Side-chain substitutions in a minibinder against a CHRD domain-containing protein

The target was a CHRD domain-containing protein from Pseudomonadota.

Target sequence: MGNGMWQYQQNGQPPLRGEGCSALYTNLKGALVLSGPDGDYKGALMTFWGPDVPSPPSVSTIKVTLDQADGQPQTVSAFNYASPNGKVGAISLAVPTIQALLDNMTDQQSFDIAIEGKSVIHLEWQNGLAARDRLNHCVSGQSGP

Starting binder sequence: NEKKEKLEEKIEEIEENLSFIMDLITSILNNIKRFEKIIKDDDDDDDEKKKYIKYALKMDKYTLKMAVKRYELLKELKKELEDALN

Computed backbone of the complex, before any changes:
């Protein structure tokens, strides 16, 4: 068994309404959700879930450092939110368009997210091009204004 | 046979994964409840934060479905491995 696994939404959703496009990657201690446009929101999100991600009392906008295997560290704005139970928090990074997300996906990738110099989640994926293709297929089926 | 050691290690890994996924599911369910309450409050919702919360709520519902499916598949795999030990 590899490092983690992708899970996809059912591709049999009603056309043109009702459901957005997303994919979930999970490994032993973390998850990453890739989400495309849906409804009034036209961008895309990368949402990292992990036990070391902070659990603020409400949704916060924070600065995080995103470090990817082949890139230079970038400081970006992110949304941080958590379960009231405090077990697993979330950090969402906005991507301007779903196409920008899909165009930059590689088959293998690593992400490290740090808040104030402390790493709060590290996640590595495999089979990213399969996930890209499944998301692209879903998005292409979303005909609409 | 020699596969018993590997089966036990895989079962333990699956149990850790199930525990994390259950924590994830619980966190998502709690966030859905929180986000629904925030949206229901009759504030001006044109700011970036409220627009994000509406979208995040829809994505949490999709993520919940995917996480539950992942959980069920791992439970099935665990049972298959446990049967193979016997």
């Amino acid at each position: 068994m590899g490092n983690g696994m992708w899970q996809y939404q059912q591709n049999g959703q009603p056309p043109l309404r009702g459901e957005g496009c997303s994919a979930l990657y999970t490994n032993l201690k973390g998850a990453l959700v890739l989400s495309g446009p849906d409804g009034d929101y036209k961008g895309a999100l990368m949402t990292f879930w992990g036990p070391d991600v902070p659990s603020p009392p409400s949704v916060s906008t924070i600065k995080v450092t995103l470090d990817q295997a082949d890139g230079q560290p970038q400081t970006v704005s992110a949304f941080n939110y958590a379960s009231p139970n405090g077990k697993v928090g979330a950090i969402s990074l906005a991507v301007p368009t779903i196409q920008a997300l899909l165009d930059n996906m590689t088959d293998q990738q690593s992400f490290d997210i740090a808040i104030e110099g402390k790493s709060v989640i590290h996640l590595e994926w495999q089979n990213g091009l399969a996930a890209r293709d499944r998301l692209n297929h879903c998005v292409s089926g979303q005909s609409g204004p | 046979n020699e596969k018993k050691e590997k089966l036990e290690e895989k079962i333990e890994e699956i149990e850790e994964n199930l525990s994390f996924i259950m924590d994830l599911i619980t966190s998502i369910l709690n966030n859905i409840k929180r986000f629904e309450k925030i949206i229901k409050d009759d504030d001006d919702d044109d700011d970036e934060k409220k627009k994000y919360i509406k979208y995040a709520l829809k994505m949490d519902k999709y993520t919940l479905k995917m996480a539950v499916k992942r959980y069920e598949l791992l439970k099935e795999l665990k049972k298959e491995l446990e049967d193979a030990l016997n």

Every structure and binding effect described here was predicted by computation, and none was measured.

The first trial changed the binder's F to Q at position 35, K to S at position 58 and A to W at position 67. Predicted binding suffered greatly. F35, in the first helix, had rested on target V59 and Y81, while in the second helix K58 had formed a salt bridge with target D38 and A67 had grazed target L24. The variant could not be placed reliably on the target, so its contacts gave no explanation.

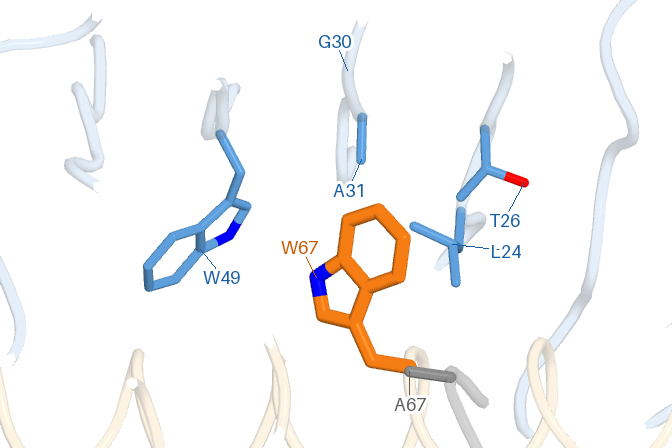
A to W at position 67 near target L24, A31 and W49, with the old side chain gray, the new one orange and target residues blue. Only one of the repeated predictions is pictured each time, with dashes for its possible hydrogen bonds; the text follows the consensus of the predictions, so the two can differ.

The second trial changed T to I at position 26 and E to K at position 48. The computed verdict was neutral for binding. Neither position, one in each helix, held a lasting contact with the target before or after. The starting design remained the parent sequence.

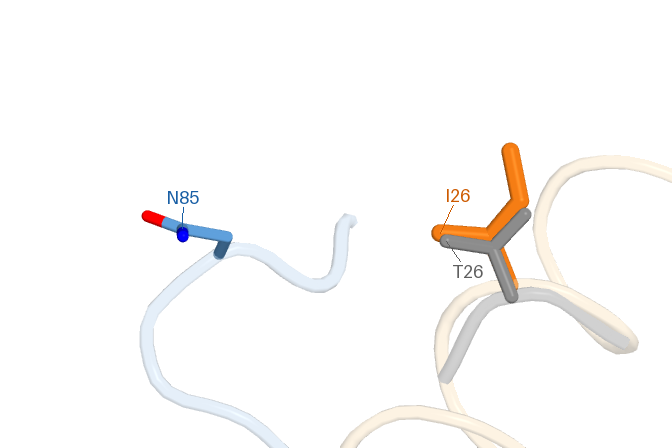
T to I at position 26, with target N85.

With A to F at position 67 and R to M at position 70, the predicted grip on the target was far looser. F67 reached target L24 and W49, and M70 kept arginine's contact with target M5 while adding Q7. However, binder F20 lost target A31, and E13 lost target L28. The bulky ring may have displaced the first helix.

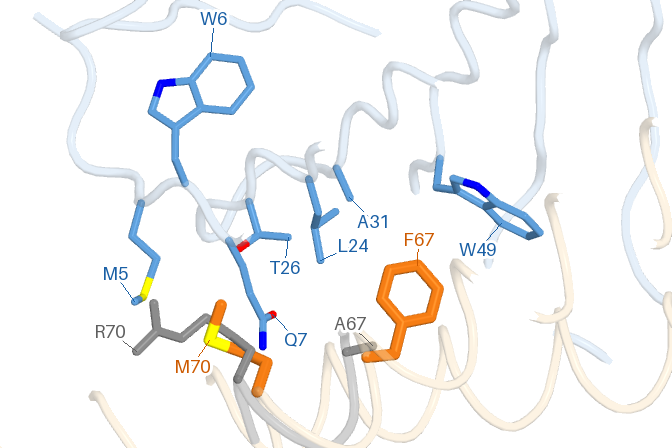
R to M at position 70 and A to F at position 67, with target M5, Q7, L24 and W49.

The variant with S to K at position 27 and R to V at position 34 was expected to bind far worse. These first-helix residues had hydrogen-bonded to the backbone of target loop residues, S27 to V88 and R34 to A82. No dependable binding arrangement emerged, though a long lysine might fit poorly where a serine sat so close to the backbone.

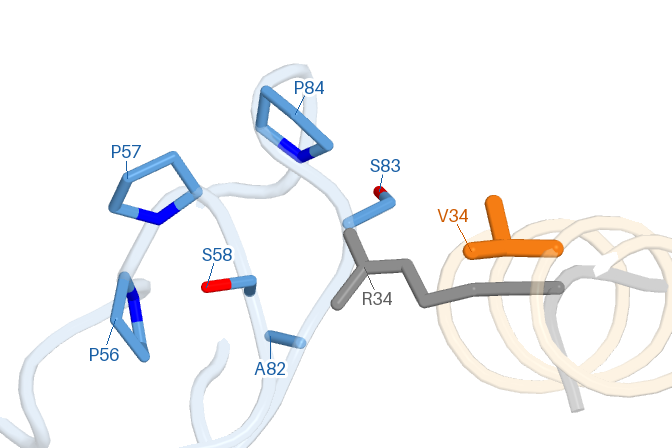
R to V at position 34, with target A82, S83 and P84.

Changing E to I at position 16 and R to N at position 34 boosted predicted affinity. I16, like the glutamate, only brushed target L28. N34 gave up arginine's hydrogen bond to target A82 and its packing on P84, while the backbone of binder S27 gained a hydrogen bond to target S83. The contacts did not clearly explain the gain, but R34 appeared dispensable. This variant became the parent sequence.

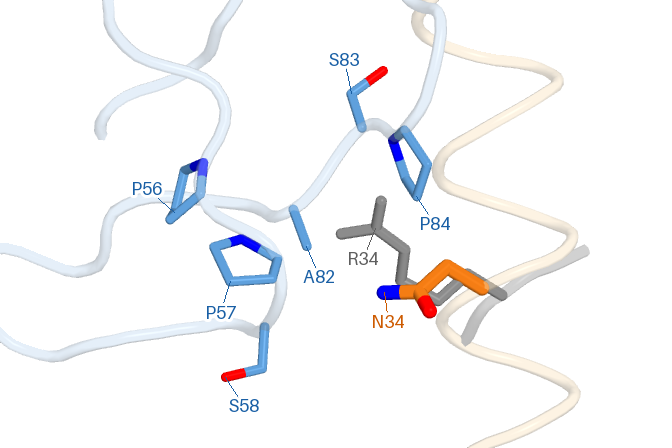
R to N at position 34, with target A82, S83 and P84.

Against that baseline, F to Y at position 20, Y to H at position 62 and A to L at position 67 sharply lowered predicted affinity. Y20 hydrogen-bonded to the backbone of target G30 but lost phenylalanine's packing on A31 and V88. H62 kept target Q9 but lost G20, and L67 pressed on target L24. The new hydrogen bond was perhaps poor compensation for the lost packing.

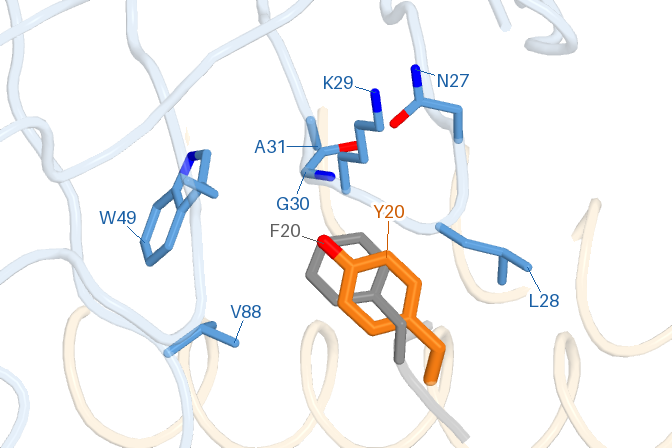
F to Y at position 20, with target G30, A31 and V88.

The next trial changed N to H at position 17, A to L at position 56 and K to R at position 58. Predicted binding improved. N17 had touched only target L28, whereas H17 lay along T26, N27 and L28, hydrogen-bonding to T26 and the N27 backbone. L56 packed against the aromatic target residues F79 and Y81, where alanine had hardly reached Y81. R58 kept the salt bridge to target D38 and added a bond to its backbone. Binder R70 also gained hydrogen bonds to target W6 and Q7. Each substitution plausibly helped, and all three were carried into the new parent sequence.

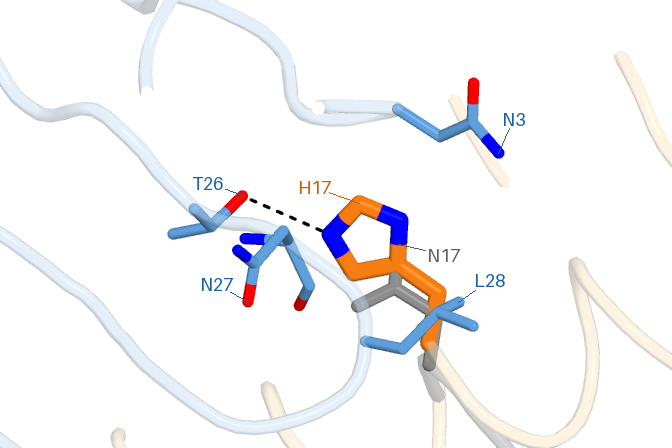
N to H at position 17, with target T26, N27 and L28.

For I to E at position 16 and R to N at position 70, the computed verdict was little change in binding. E16 lay against target L28 as isoleucine had. N70 still met target M5 and Q7, trading the hydrogen bond to the W6 backbone for bonds to the M5 backbone and T26. Both positions seemed tolerant of these polar residues, and the parent sequence was retained.

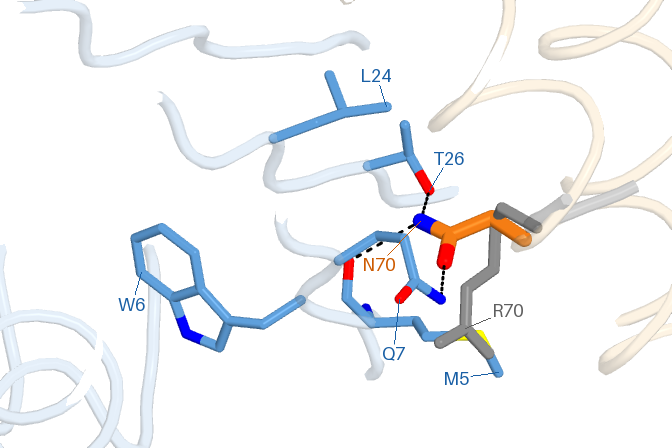
R to N at position 70, with target M5, W6, Q7 and T26.

With F to A at position 20 and N to L at position 31, the modelled grip was looser. F20 had covered target L28 through A31 as well as V88, and alanine held none of them. L31 extended asparagine's contact with target Y81 to W49, A82 and S83, apparently without making up for the missing ring.

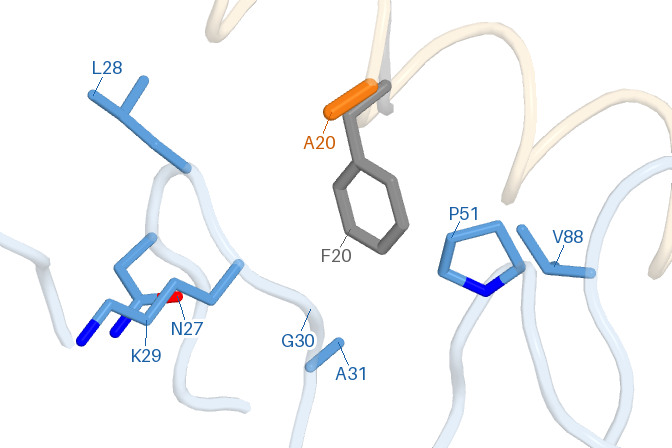
F to A at position 20, with target L28, K29, G30, A31 and V88.

The variant with F to Y at position 20, K to R at position 49 and A to L at position 67 was expected to bind much worse. Y20 hydrogen-bonded to the backbone of target W49 but kept only G30 among its former packing partners. R49 skimmed target V59, where lysine had no lasting contact, and L67 again met target L24. Both trials pairing Y20 with L67 had fared badly, although neither separated their effects.

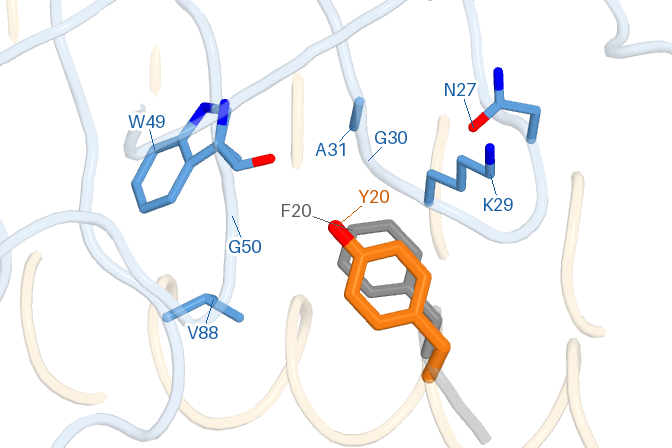
F to Y at position 20, with target G30, A31, W49 and V88.

Changing F to L at position 20 and L to F at position 24 compromised predicted affinity. L20 retained only target L28. The new binder F24 kept target W49 and added target L24 and A31. Moving the aromatic ring one helical turn along therefore seemed unable to replace its broad contact with the target loop.

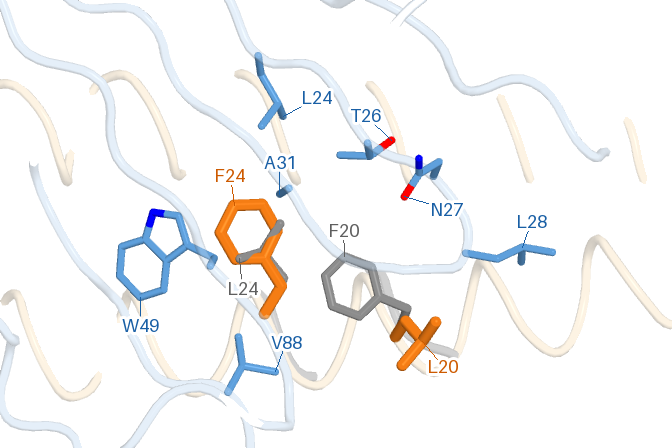
F to L at position 20 and L to F at position 24, with target L24, L28, A31 and W49.

Relative to the parent sequence, I to P at position 16 and Y to F at position 55 lowered predicted affinity. F55 still packed on target D38, Y41 and L45, but lacked the hydroxyl that had bonded to the G36 backbone. P16 still touched target L28, while neighboring binder H17 lost its hydrogen bond to target T26. Either the missing hydroxyl or proline's tendency to distort helices could have been responsible.

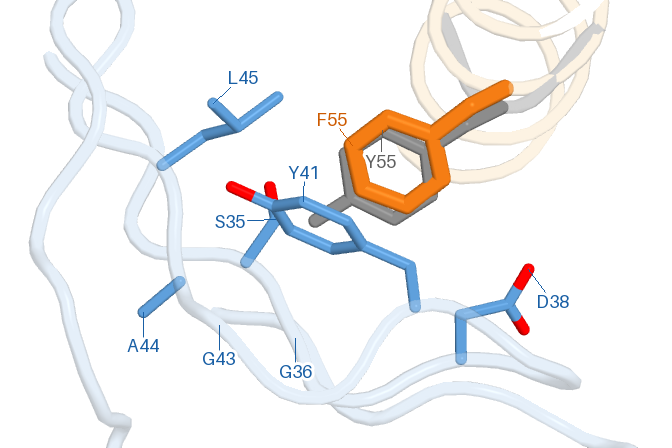
Y to F at position 55, with target G36, D38, Y41 and L45.

Another trial changed N to I at position 30, F to V at position 35 and M to Y at position 66. Predicted binding suffered heavily. I30 settled on target S83 and N85, in a loop asparagine had only skirted, but V35 lost target V59 and Y81. Y66 gained hydrogen bonds to target Q9 and S22 while losing Q7 and A23. Flexible methionine may have followed these strands better than a rigid ring, and valine was probably too short.

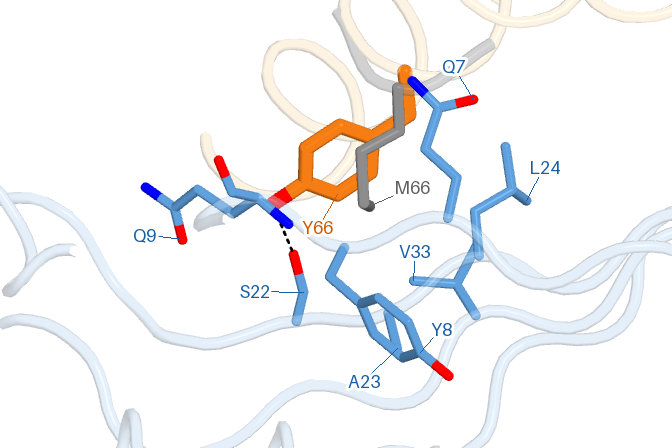
M to Y at position 66, with target Q7, Q9, S22 and A23.

For F to G at position 20 and Y to F at position 62, the computed verdict was destabilizing for binding. Glycine, which also favors helices poorly, lost all of F20's contacts. F62 stayed on target G20 but lost Q9 and tyrosine's hydrogen bonds to D38 and the G20 backbone. Both losses could have contributed.

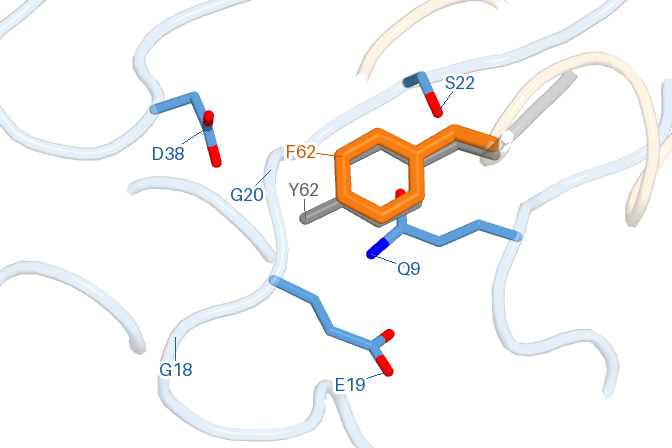
Y to F at position 62, with target Q9, G20 and D38.

With D to M at position 60 and A to I at position 67, the predicted grip was looser. M60 packed on target W49 and I67 on target L24, both of which the old residues had scarcely reached. Meanwhile binder N31 lost target Y81, and M59 shifted from target S35 and D38 to V33 and T47. The added bulk may have disturbed the surrounding fit.

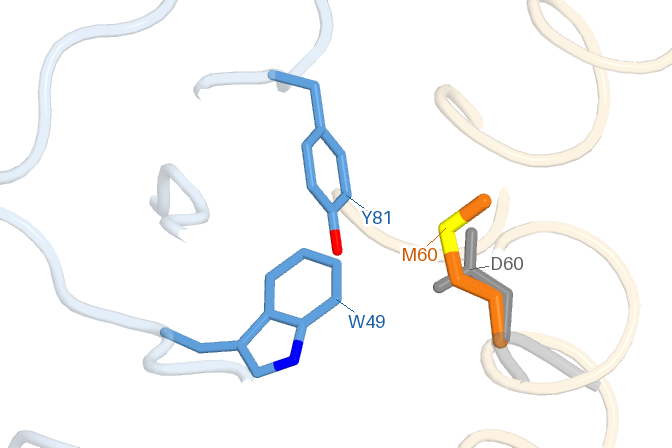
D to M at position 60, with target W49 and Y81.

The variant with N to D at position 31 and L to V at position 73 was expected to bind worse. D31 made only glancing contact with target Y81, on which asparagine had packed, and position 73 remained marginal to target Q7. Binder Y55 also lost its bond to target G36. A negative charge may have been costly beside the aromatic target residues W49 and Y81.

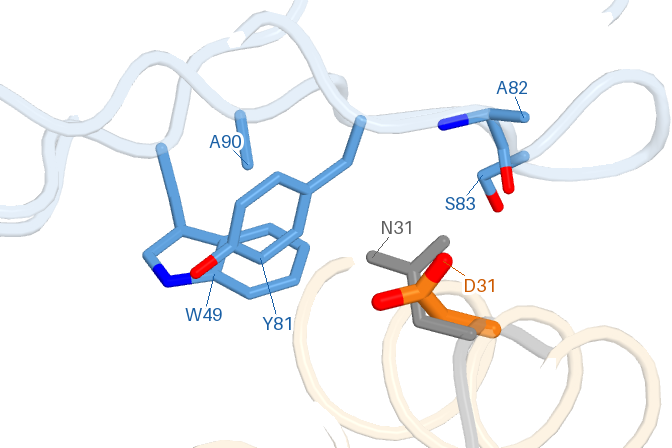
N to D at position 31, with target W49, Y81, A82 and S83.

Changing D to M at position 23 and Y to R at position 62 left predicted affinity essentially intact. M23 lay on target K87 as aspartate had. R62 kept packing on target G20, hydrogen-bonded to S22 and formed a salt bridge with D38, apparently replacing tyrosine's polar contacts. The parent sequence was kept.

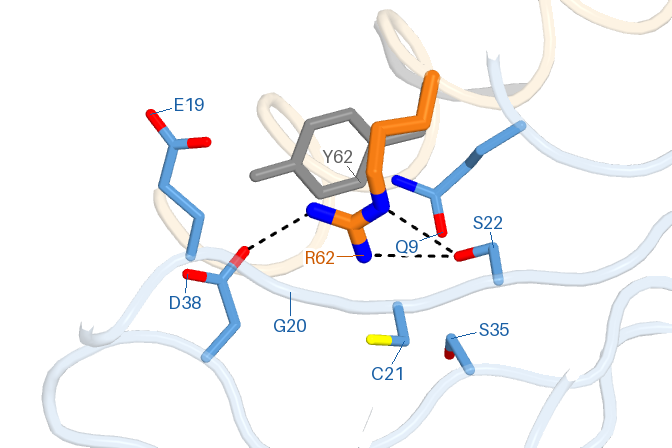
Y to R at position 62, with target G20, S22 and D38.

Against the same baseline, L to M at position 24, R to K at position 58 and M to K at position 59 lowered predicted affinity. M24 kept target W49 and added A31. K58 kept the salt bridge to target D38 but lost the backbone bond. K59 stayed on target S35, bonded to G36 and formed its own salt bridge with D38. Confining another lysine there may have cost more in lost hydration than the ion pair returned.

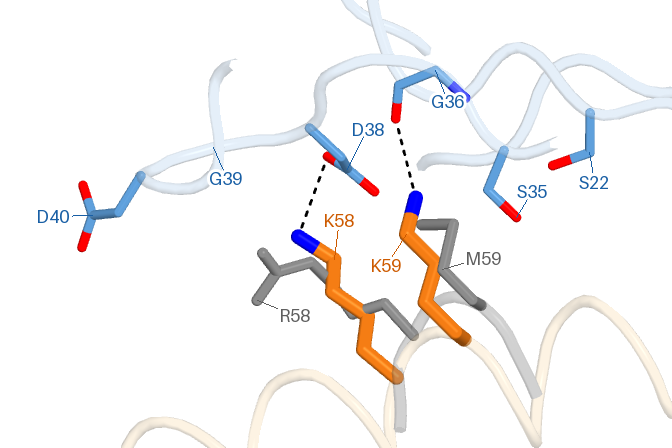
M to K at position 59 and R to K at position 58, with target S35, G36 and D38.

The following trial changed F to V at position 35 and L to W at position 74. Predicted binding suffered. V35 lost target Y81 and hardly reached V59, while W74, despite its size, met only target M5, as leucine had. Binder R70 also stopped packing on target Q7. Shortening position 35 again seemed a likely cost.

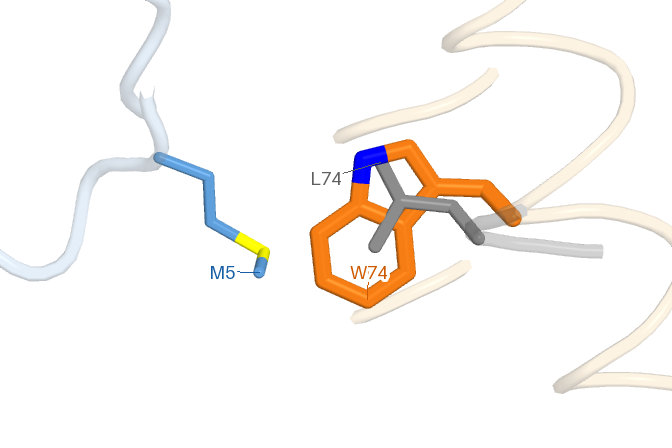
L to W at position 74, with target M5.

The best design overall came from the seventh trial and carried I16, H17, N34, L56 and R58. It was predicted to bind far better than the starting design, with a confidently modelled interface.

Final binder sequence: NEKKEKLEEKIEEIEIHLSFIMDLITSILNNIKNFEKIIKDDDDDDDEKKKYIKYLLRMDKYTLKMAVKRYELLKELKKELEDALN

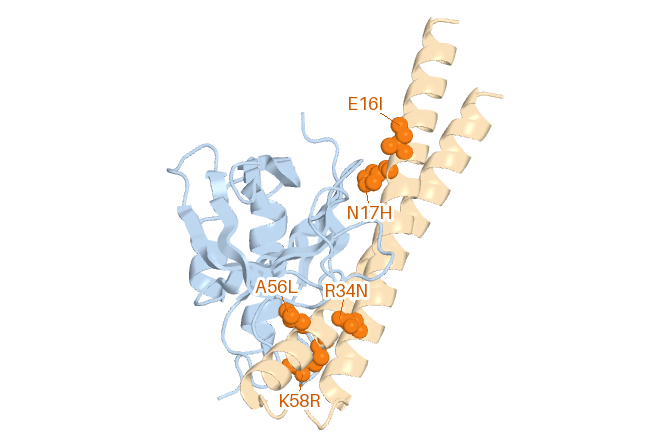
The final complex, with the target pale blue, the binder pale orange and side chains that differ from the start as orange spheres.

Because substitutions came in groups, the preferences of individual positions remained inferences. In the binder's first helix, the predictions favored histidine at 17 for hydrogen bonding to target T26 and N27, and phenylalanine at 20 to cover target L28 through A31 and V88. They also favored aliphatic residues at 24 and 28 against target W49, a small serine at 27 beside target V88, and asparagine at 31 and phenylalanine at 35 against target Y81.

In the second helix, they favored leucine at 56 on target F79 and Y81, and methionine at 59 and 66 against the target's strands. Around target G36 and D38, they favored tyrosine at 55, arginine at 58 and a long hydrogen-bond donor, tyrosine or arginine, at 62. Arginine or asparagine served at 70, beside target M5 and Q7.

The predictions argued against replacing F20, shrinking F35, enlarging A67, putting proline at 16 or introducing charge at 27, 31 or 59. They favored new contacts that left the existing packing and hydrogen bonds largely in place.